Client: The target is a primate CUB domain-containing protein: MRLSRAFAWPLLCSIATTVKAPFATAPSDCGGHYTDEYGRIFNYAGPKTECVWIIELNPGEIVTVAIPDLKGFACGKEYVEVLDGPPGSESLDRICKAFSTFYYSSSNIITIKYSREPSHPPTFFEIYYFVDAWSTH

The starting binder is an antibody Fv: VH: QVQLVQSGAEVKKPGASVKVSCKASGYTDNLKLIEWVRQAPRQGLEWMGEIYLDYPSKRLNQKFKDRVTMTRDTSTSTVYMELSSLRSEDTAVYYCARKEFYVGLDYWGQGTLVTVSS VL: DIVMTQTPLSLSVTPGQPASISCRSSQSLLVSNDVNLLYWYLHKPGQPPQLLIYEGSNRASGVPDRFSGSGSGTDFTLKISRVEAEDVGVYYCMQYLQYPVTFGGGTKVEIK

What is the site like?

Consultant: Target strands present aromatic Y38, F42, F102, Y128 and F130 alongside charged R40 and E126, while loops add D36, N43, P68, D69 and F124. Numbering is sequential along each chain. Binder residues are marked heavy or light; the rest are the target's. Every structure, gain, loss and tie here is a computational estimate, not a measurement.

Client: If we swap in heavy R59S in CDR-H2 and light S32A in CDR-L1, does the binder hold on any differently?

Consultant: The start has no reliable pose, so its contacts are unknown. The mutant is predicted to hold on better and becomes the incumbent, the design we build on. Heavy S59 rests against Y38 and light A32 against F124. A methyl plausibly suits that ring better than a hydroxyl, but either mutation could be responsible.

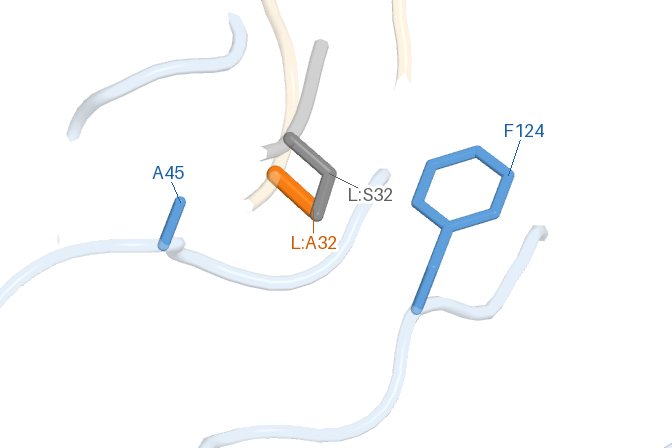
Light S32A near target A45 and F124, with the old side chain gray, the new one orange and target residues blue. Only one of the repeated predictions is pictured each time, with dashes for its possible hydrogen bonds; some don't hold up in repeat predictions, and the text doesn't count them.

Client: Heavy F101 in CDR-H3 touches P68 and Y128; light L97 in CDR-L3 touches P27 and F42, and its backbone bonds to R40. How does heavy F101R with light L97W compare?

Consultant: Predicted binding is about the same, so the incumbent stays. The pose differs, though: heavy R101 meets D29 and the N43 backbone, while light W97 lies against S119, H120 and P121. A tie can conceal a different interface.

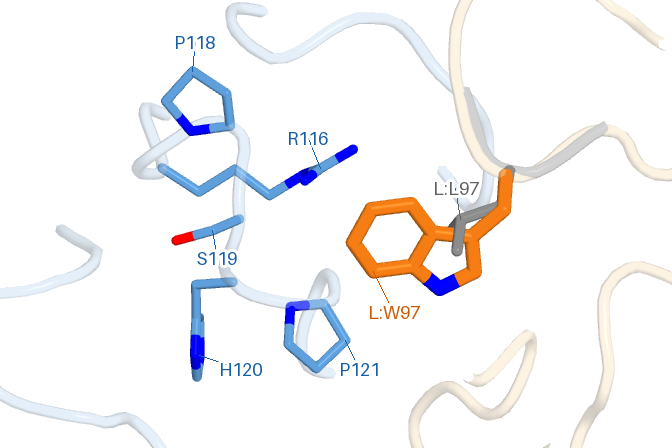
Light L97W near target S119, H120 and P121, with the old binder laid onto the new pose.

Client: Heavy Y52 grazes Y128 and F130. Heavy Y102 lies against F124 and F125 and hydrogen-bonds to the D69 and E126 backbones. Assume heavy Y52R and heavy Y102F: does predicted binding drop?

Consultant: Yes, steeply, and no dependable pose remains. Phenylalanine lacks the hydroxyl for such bonds, and arginine brings charge to an aromatic patch; either may hurt.

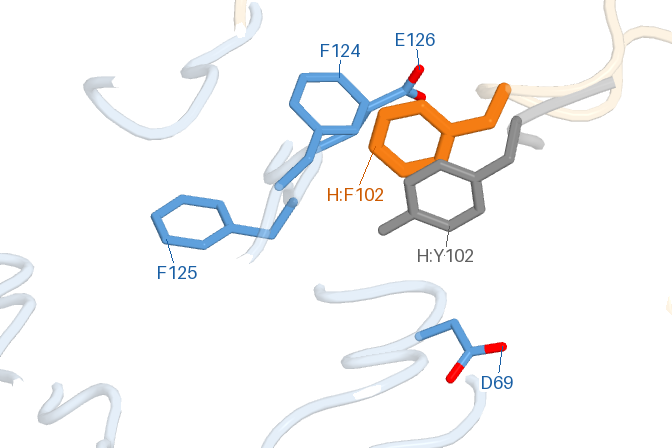
Heavy Y102F laid onto the earlier pose, near target D69, F124, F125 and E126.

Client: Heavy L31 in CDR-H1 contacts P68, S100 and F102. Light Y96 leans on R40 and bonds to it through the backbone. Do heavy L31Y and light Y96Q change the hold?

Consultant: Yes, the predicted hold is far weaker, and the pose is uncertain. Tyrosine may crowd the leucine's space, while glutamine offers R40 no ring.

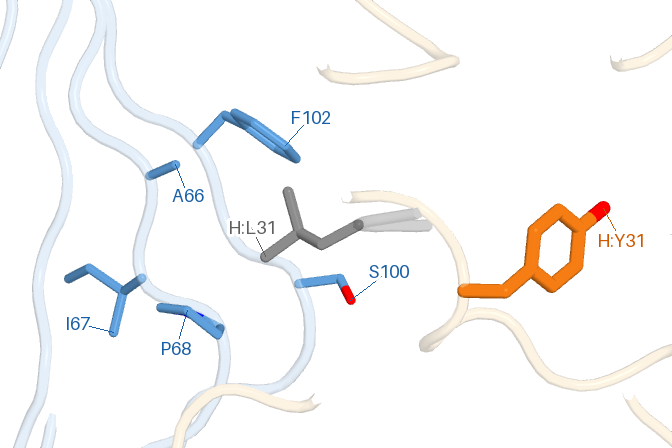
Heavy L31Y laid onto the earlier pose, near target P68, S100 and F102.

Client: Light A32 touches F124. Describe how light A32R binds compared with the incumbent.

Consultant: It is predicted to bind more weakly, without a trustworthy pose. This mutation stands alone, suggesting that a long, charged side chain fits poorly by that loop.

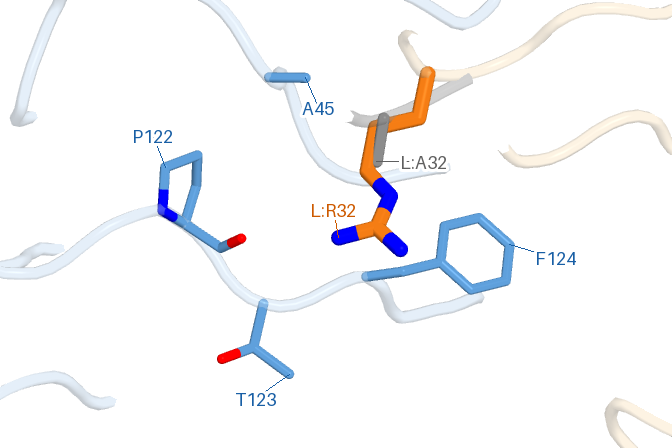
Light A32R near target A45, P122, T123 and F124.

Client: Heavy L33 has no steady contact, and heavy Y52 only brushes Y128 and F130. With heavy L33I and heavy Y52L, is binding predicted to drop?

Consultant: No, it is predicted to rise, and both carry forward. The pose shifts, and both new side chains meet Y128. Heavy N30 gains F102 and heavy F101 gains E126, while heavy Y102 trades F125 and E126 for K71. The branched hydrocarbons may fit the aromatic surface better, though their contributions cannot be separated.

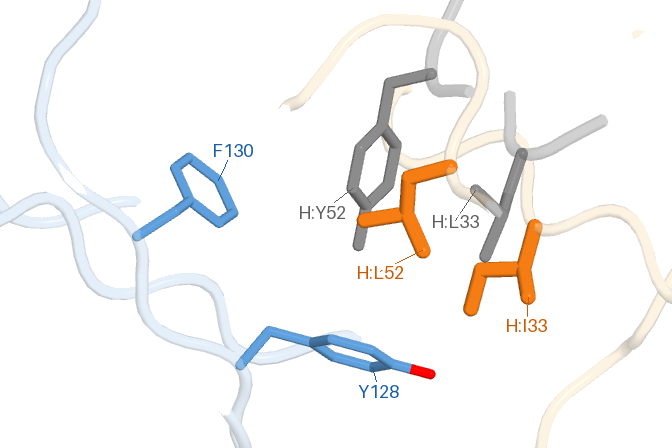
Heavy Y52L and heavy L33I near target Y128 and F130.

Client: Heavy L31 now touches P68 and F102; light Y99 touches A24 and hydrogen-bonds to R40. Do heavy L31N and light Y99H alter the grip?

Consultant: Yes, it is expected to loosen. Heavy N31 only skims P68 and S100, while light H99 keeps the R40 bond but loses A24. Reduced nonpolar contact may outweigh new contacts with Y38 elsewhere.

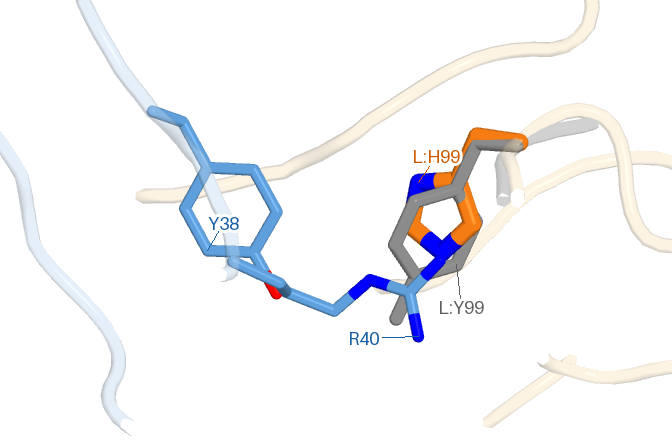
Light Y99H near target Y38 and R40, with the old binder laid onto the new pose.

Client: Heavy Y55 sits against F102 and F130, and heavy K58 grazes P22 and Y38. How does heavy Y55M with heavy K58V compare?

Consultant: Modelled binding is far weaker, with no settled pose. Losing a ring against two phenylalanines is a plausible cause, though valine could also disturb CDR-H2.

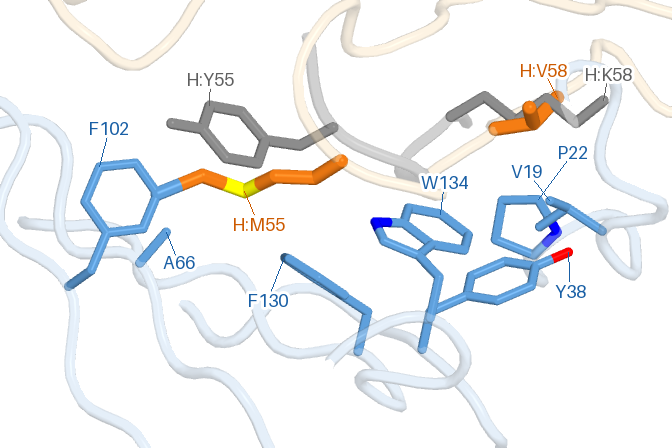
Heavy Y55M and heavy K58V near target P22, Y38, F102 and F130.

Client: Heavy K99 forms a salt bridge with E126, bonds to Y128 and lies near R40. Heavy L31 touches P68 and F102. Assuming heavy L31R and heavy K99R, does binding fall?

Consultant: Yes, a large fall is predicted, and the binder cannot be placed reliably. One arginine puts charge on a nonpolar patch; the other keeps its charge but may fit badly beside positive R40.

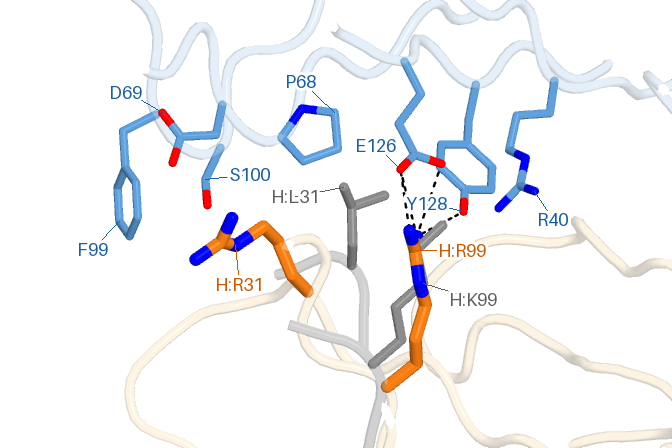
Heavy L31R and heavy K99R near target R40, P68, E126 and Y128.

Client: Heavy S59 now just brushes P22, and heavy F101 contacts E126. If we swap in heavy S59R and heavy F101V, is the hold different?

Consultant: Yes, it is predicted to improve, making this the incumbent. In a shifted pose, the restored heavy R59 forms a salt bridge with D36 and bonds to the Y38 backbone. Heavy V101 nestles against P68, E126 and Y128, and heavy E50 gains a bond to Y38. Charge pairing and a more compact side chain may both help.

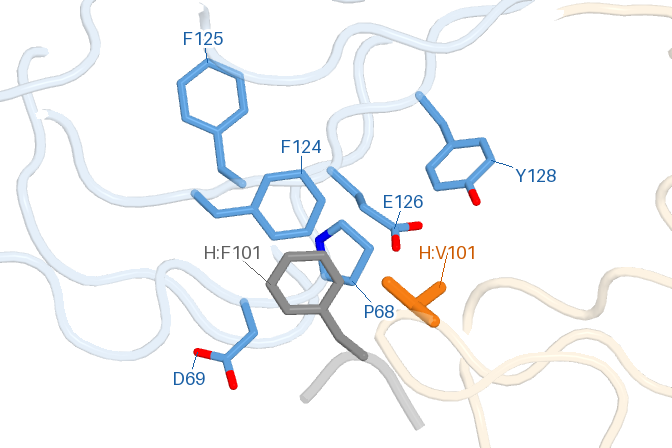
Heavy F101V near target P68, E126 and Y128.

Client: Heavy L52 now lies against Y38 and F130. Describe how heavy L52V binds.

Consultant: Far more weakly than the incumbent, by prediction. Valine makes no steady contact, the pose shifts, and heavy N30 and heavy Y102 lose contacts too. Leucine seems to have the reach valine lacks, without tyrosine's rigid bulk.

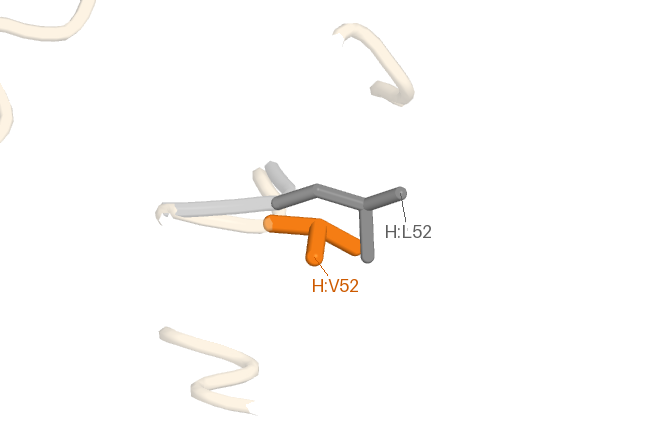
Heavy L52V, with the old binder laid onto the new pose and no target residue close enough to draw.

Client: Light Y96 and light Y99 both press against R40 and hydrogen-bond to it. Given light Y96Q and light Y99R, is binding predicted to drop?

Consultant: Yes, sharply, leaving no credible pose. Two rings around R40 are gone and a positive charge arrives, which probably repels it.

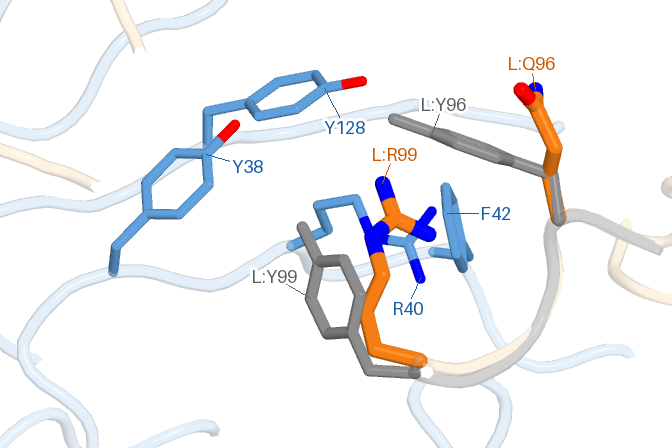
Light Y99R and light Y96Q laid onto the earlier pose, near target Y38, R40 and F42.

Client: Heavy E50 hydrogen-bonds to Y38, which heavy K58 hardly reaches. Do heavy E50Y and heavy K58Y change the hold?

Consultant: Yes, the computed hold is much weaker. Heavy Y50 merely grazes Y128, heavy Y58 merely grazes Y38, and the shifted pose separates heavy L52 from Y38. The lost bond and added bulk are both suspects.

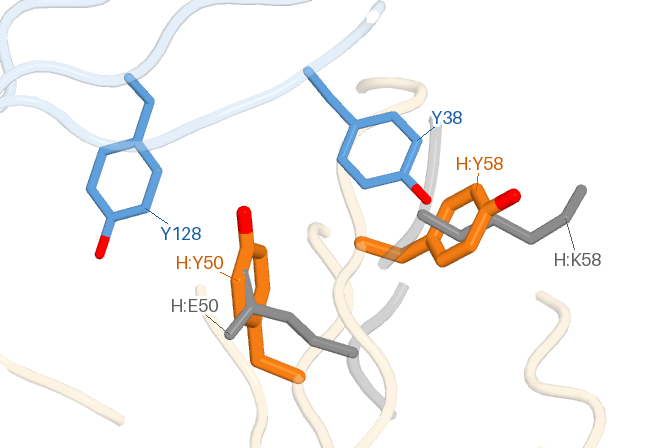
Heavy E50Y and heavy K58Y near target Y38 and Y128.

Client: Heavy K99 pairs with E126, and heavy Y102 spans D69, F124, F125 and E126. How does heavy K99Y with heavy Y102G compare?

Consultant: It is predicted to bind more weakly. Heavy Y99 and the heavy G102 backbone still hydrogen-bond to E126, but that probably cannot replace the salt bridge and the ring's broad contact.

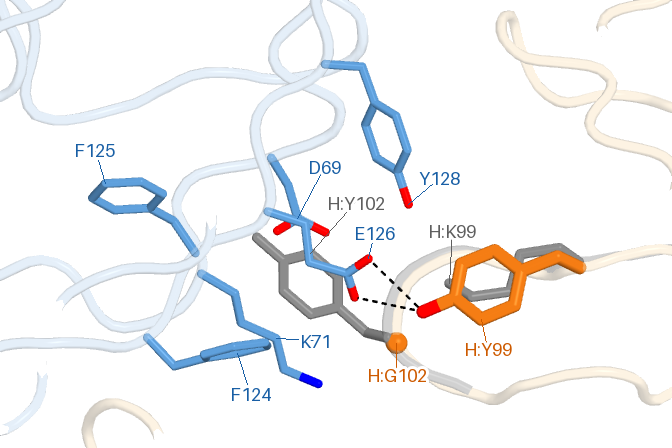
Heavy Y102G and heavy K99Y near target D69, F124, F125 and E126.

Client: Heavy S57 touches Y38. Assume heavy S57A: is binding predicted to drop?

Consultant: No, it is predicted to rise, and this mutant becomes the incumbent. Heavy A57 keeps Y38 and adds F130. Removing the hydroxyl likely suits a spot flanked by two rings.

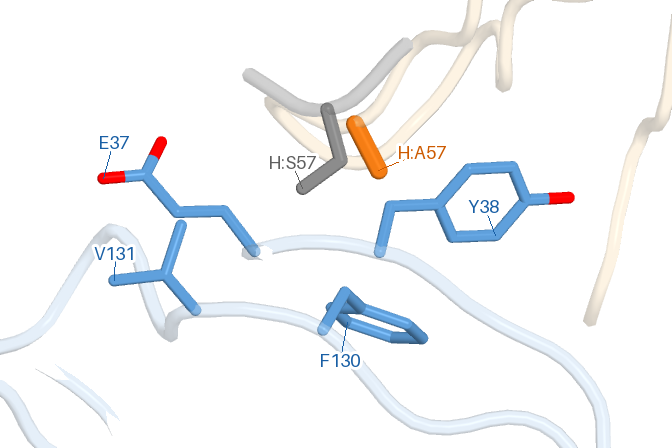
Heavy S57A near target Y38 and F130.

Client: Light A32 now touches N43, P122 and F124, with a backbone bond to N43. Light Y99 still bonds to R40. Do light A32T and light Y99M alter the grip?

Consultant: Yes, it is predicted to weaken. Light T32 bonds to the N43 and Y44 backbones and adds T123, but light M99 scarcely reaches R40, and heavy Y102 loses its E126 bonds. Those losses may outweigh the gains.

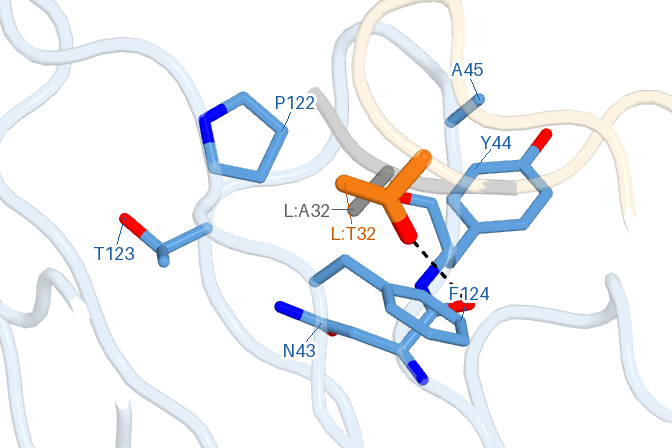
Light A32T near target N43, Y44, P122, T123 and F124.

Client: Heavy Y55 contacts F102 and F130; light Q98 skims A26, P27 and R40. Describe binding with heavy Y55F and light Q98L.

Consultant: It is predicted to be about level, so the incumbent stays. Heavy F55 keeps both partners, suggesting the hydroxyl is dispensable, and light L98 settles against P27 without evident benefit.

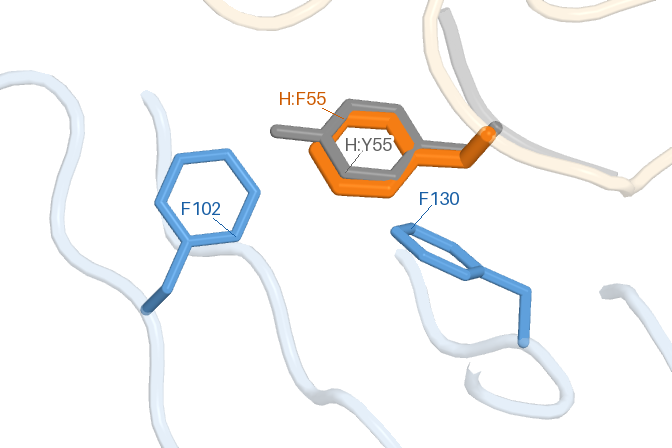
Heavy Y55F near target F102 and F130.

Client: Which design comes out best?

Consultant: The one carrying heavy L33I, Y52L, S57A and F101V, plus light S32A. It has a confidently modelled interface and is predicted to bind far better than the start: VH: QVQLVQSGAEVKKPGASVKVSCKASGYTDNLKIIEWVRQAPRQGLEWMGEILLDYPAKRLNQKFKDRVTMTRDTSTSTVYMELSSLRSEDTAVYYCARKEVYVGLDYWGQGTLVTVSS VL: DIVMTQTPLSLSVTPGQPASISCRSSQSLLVANDVNLLYWYLHKPGQPPQLLIYEGSNRASGVPDRFSGSGSGTDFTLKISRVEAEDVGVYYCMQYLQYPVTFGGGTKVEIK

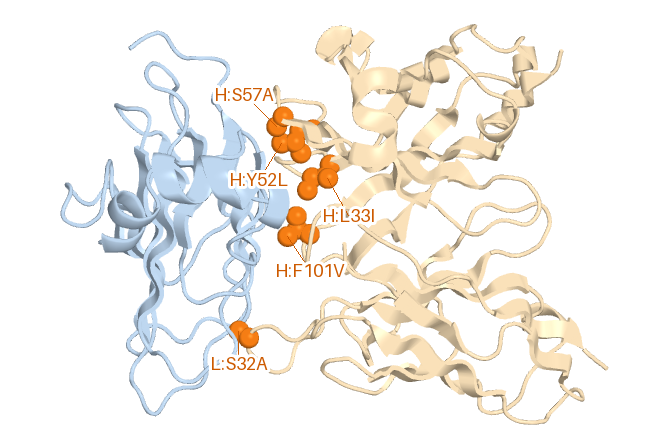
The final complex, with the target pale blue, the binder pale orange and side chains that differ from the start as orange spheres.

Client: What does this target want from a binder?

Consultant: The predictions favor well-sized nonpolar side chains against Y38, F102, Y128 and F130: leucine at heavy 31 and 52, isoleucine at heavy 33, a ring at heavy 55 and alanine at heavy 57. They also favor valine at heavy 101, tyrosine at heavy 102 and a small residue at light 32 beside F124.

Among polar contacts, the preferred design pairs heavy R59 with D36, heavy K99 with E126 and heavy E50 with Y38, while light Y96 and light Y99 hold R40.

Single mutations support the choices at heavy 52, heavy 57 and light 32; the rest is inferred from paired changes. The predictions argue against shortening heavy L52, putting arginine at light 32, bringing charge onto the nonpolar contacts, or removing the rings around R40.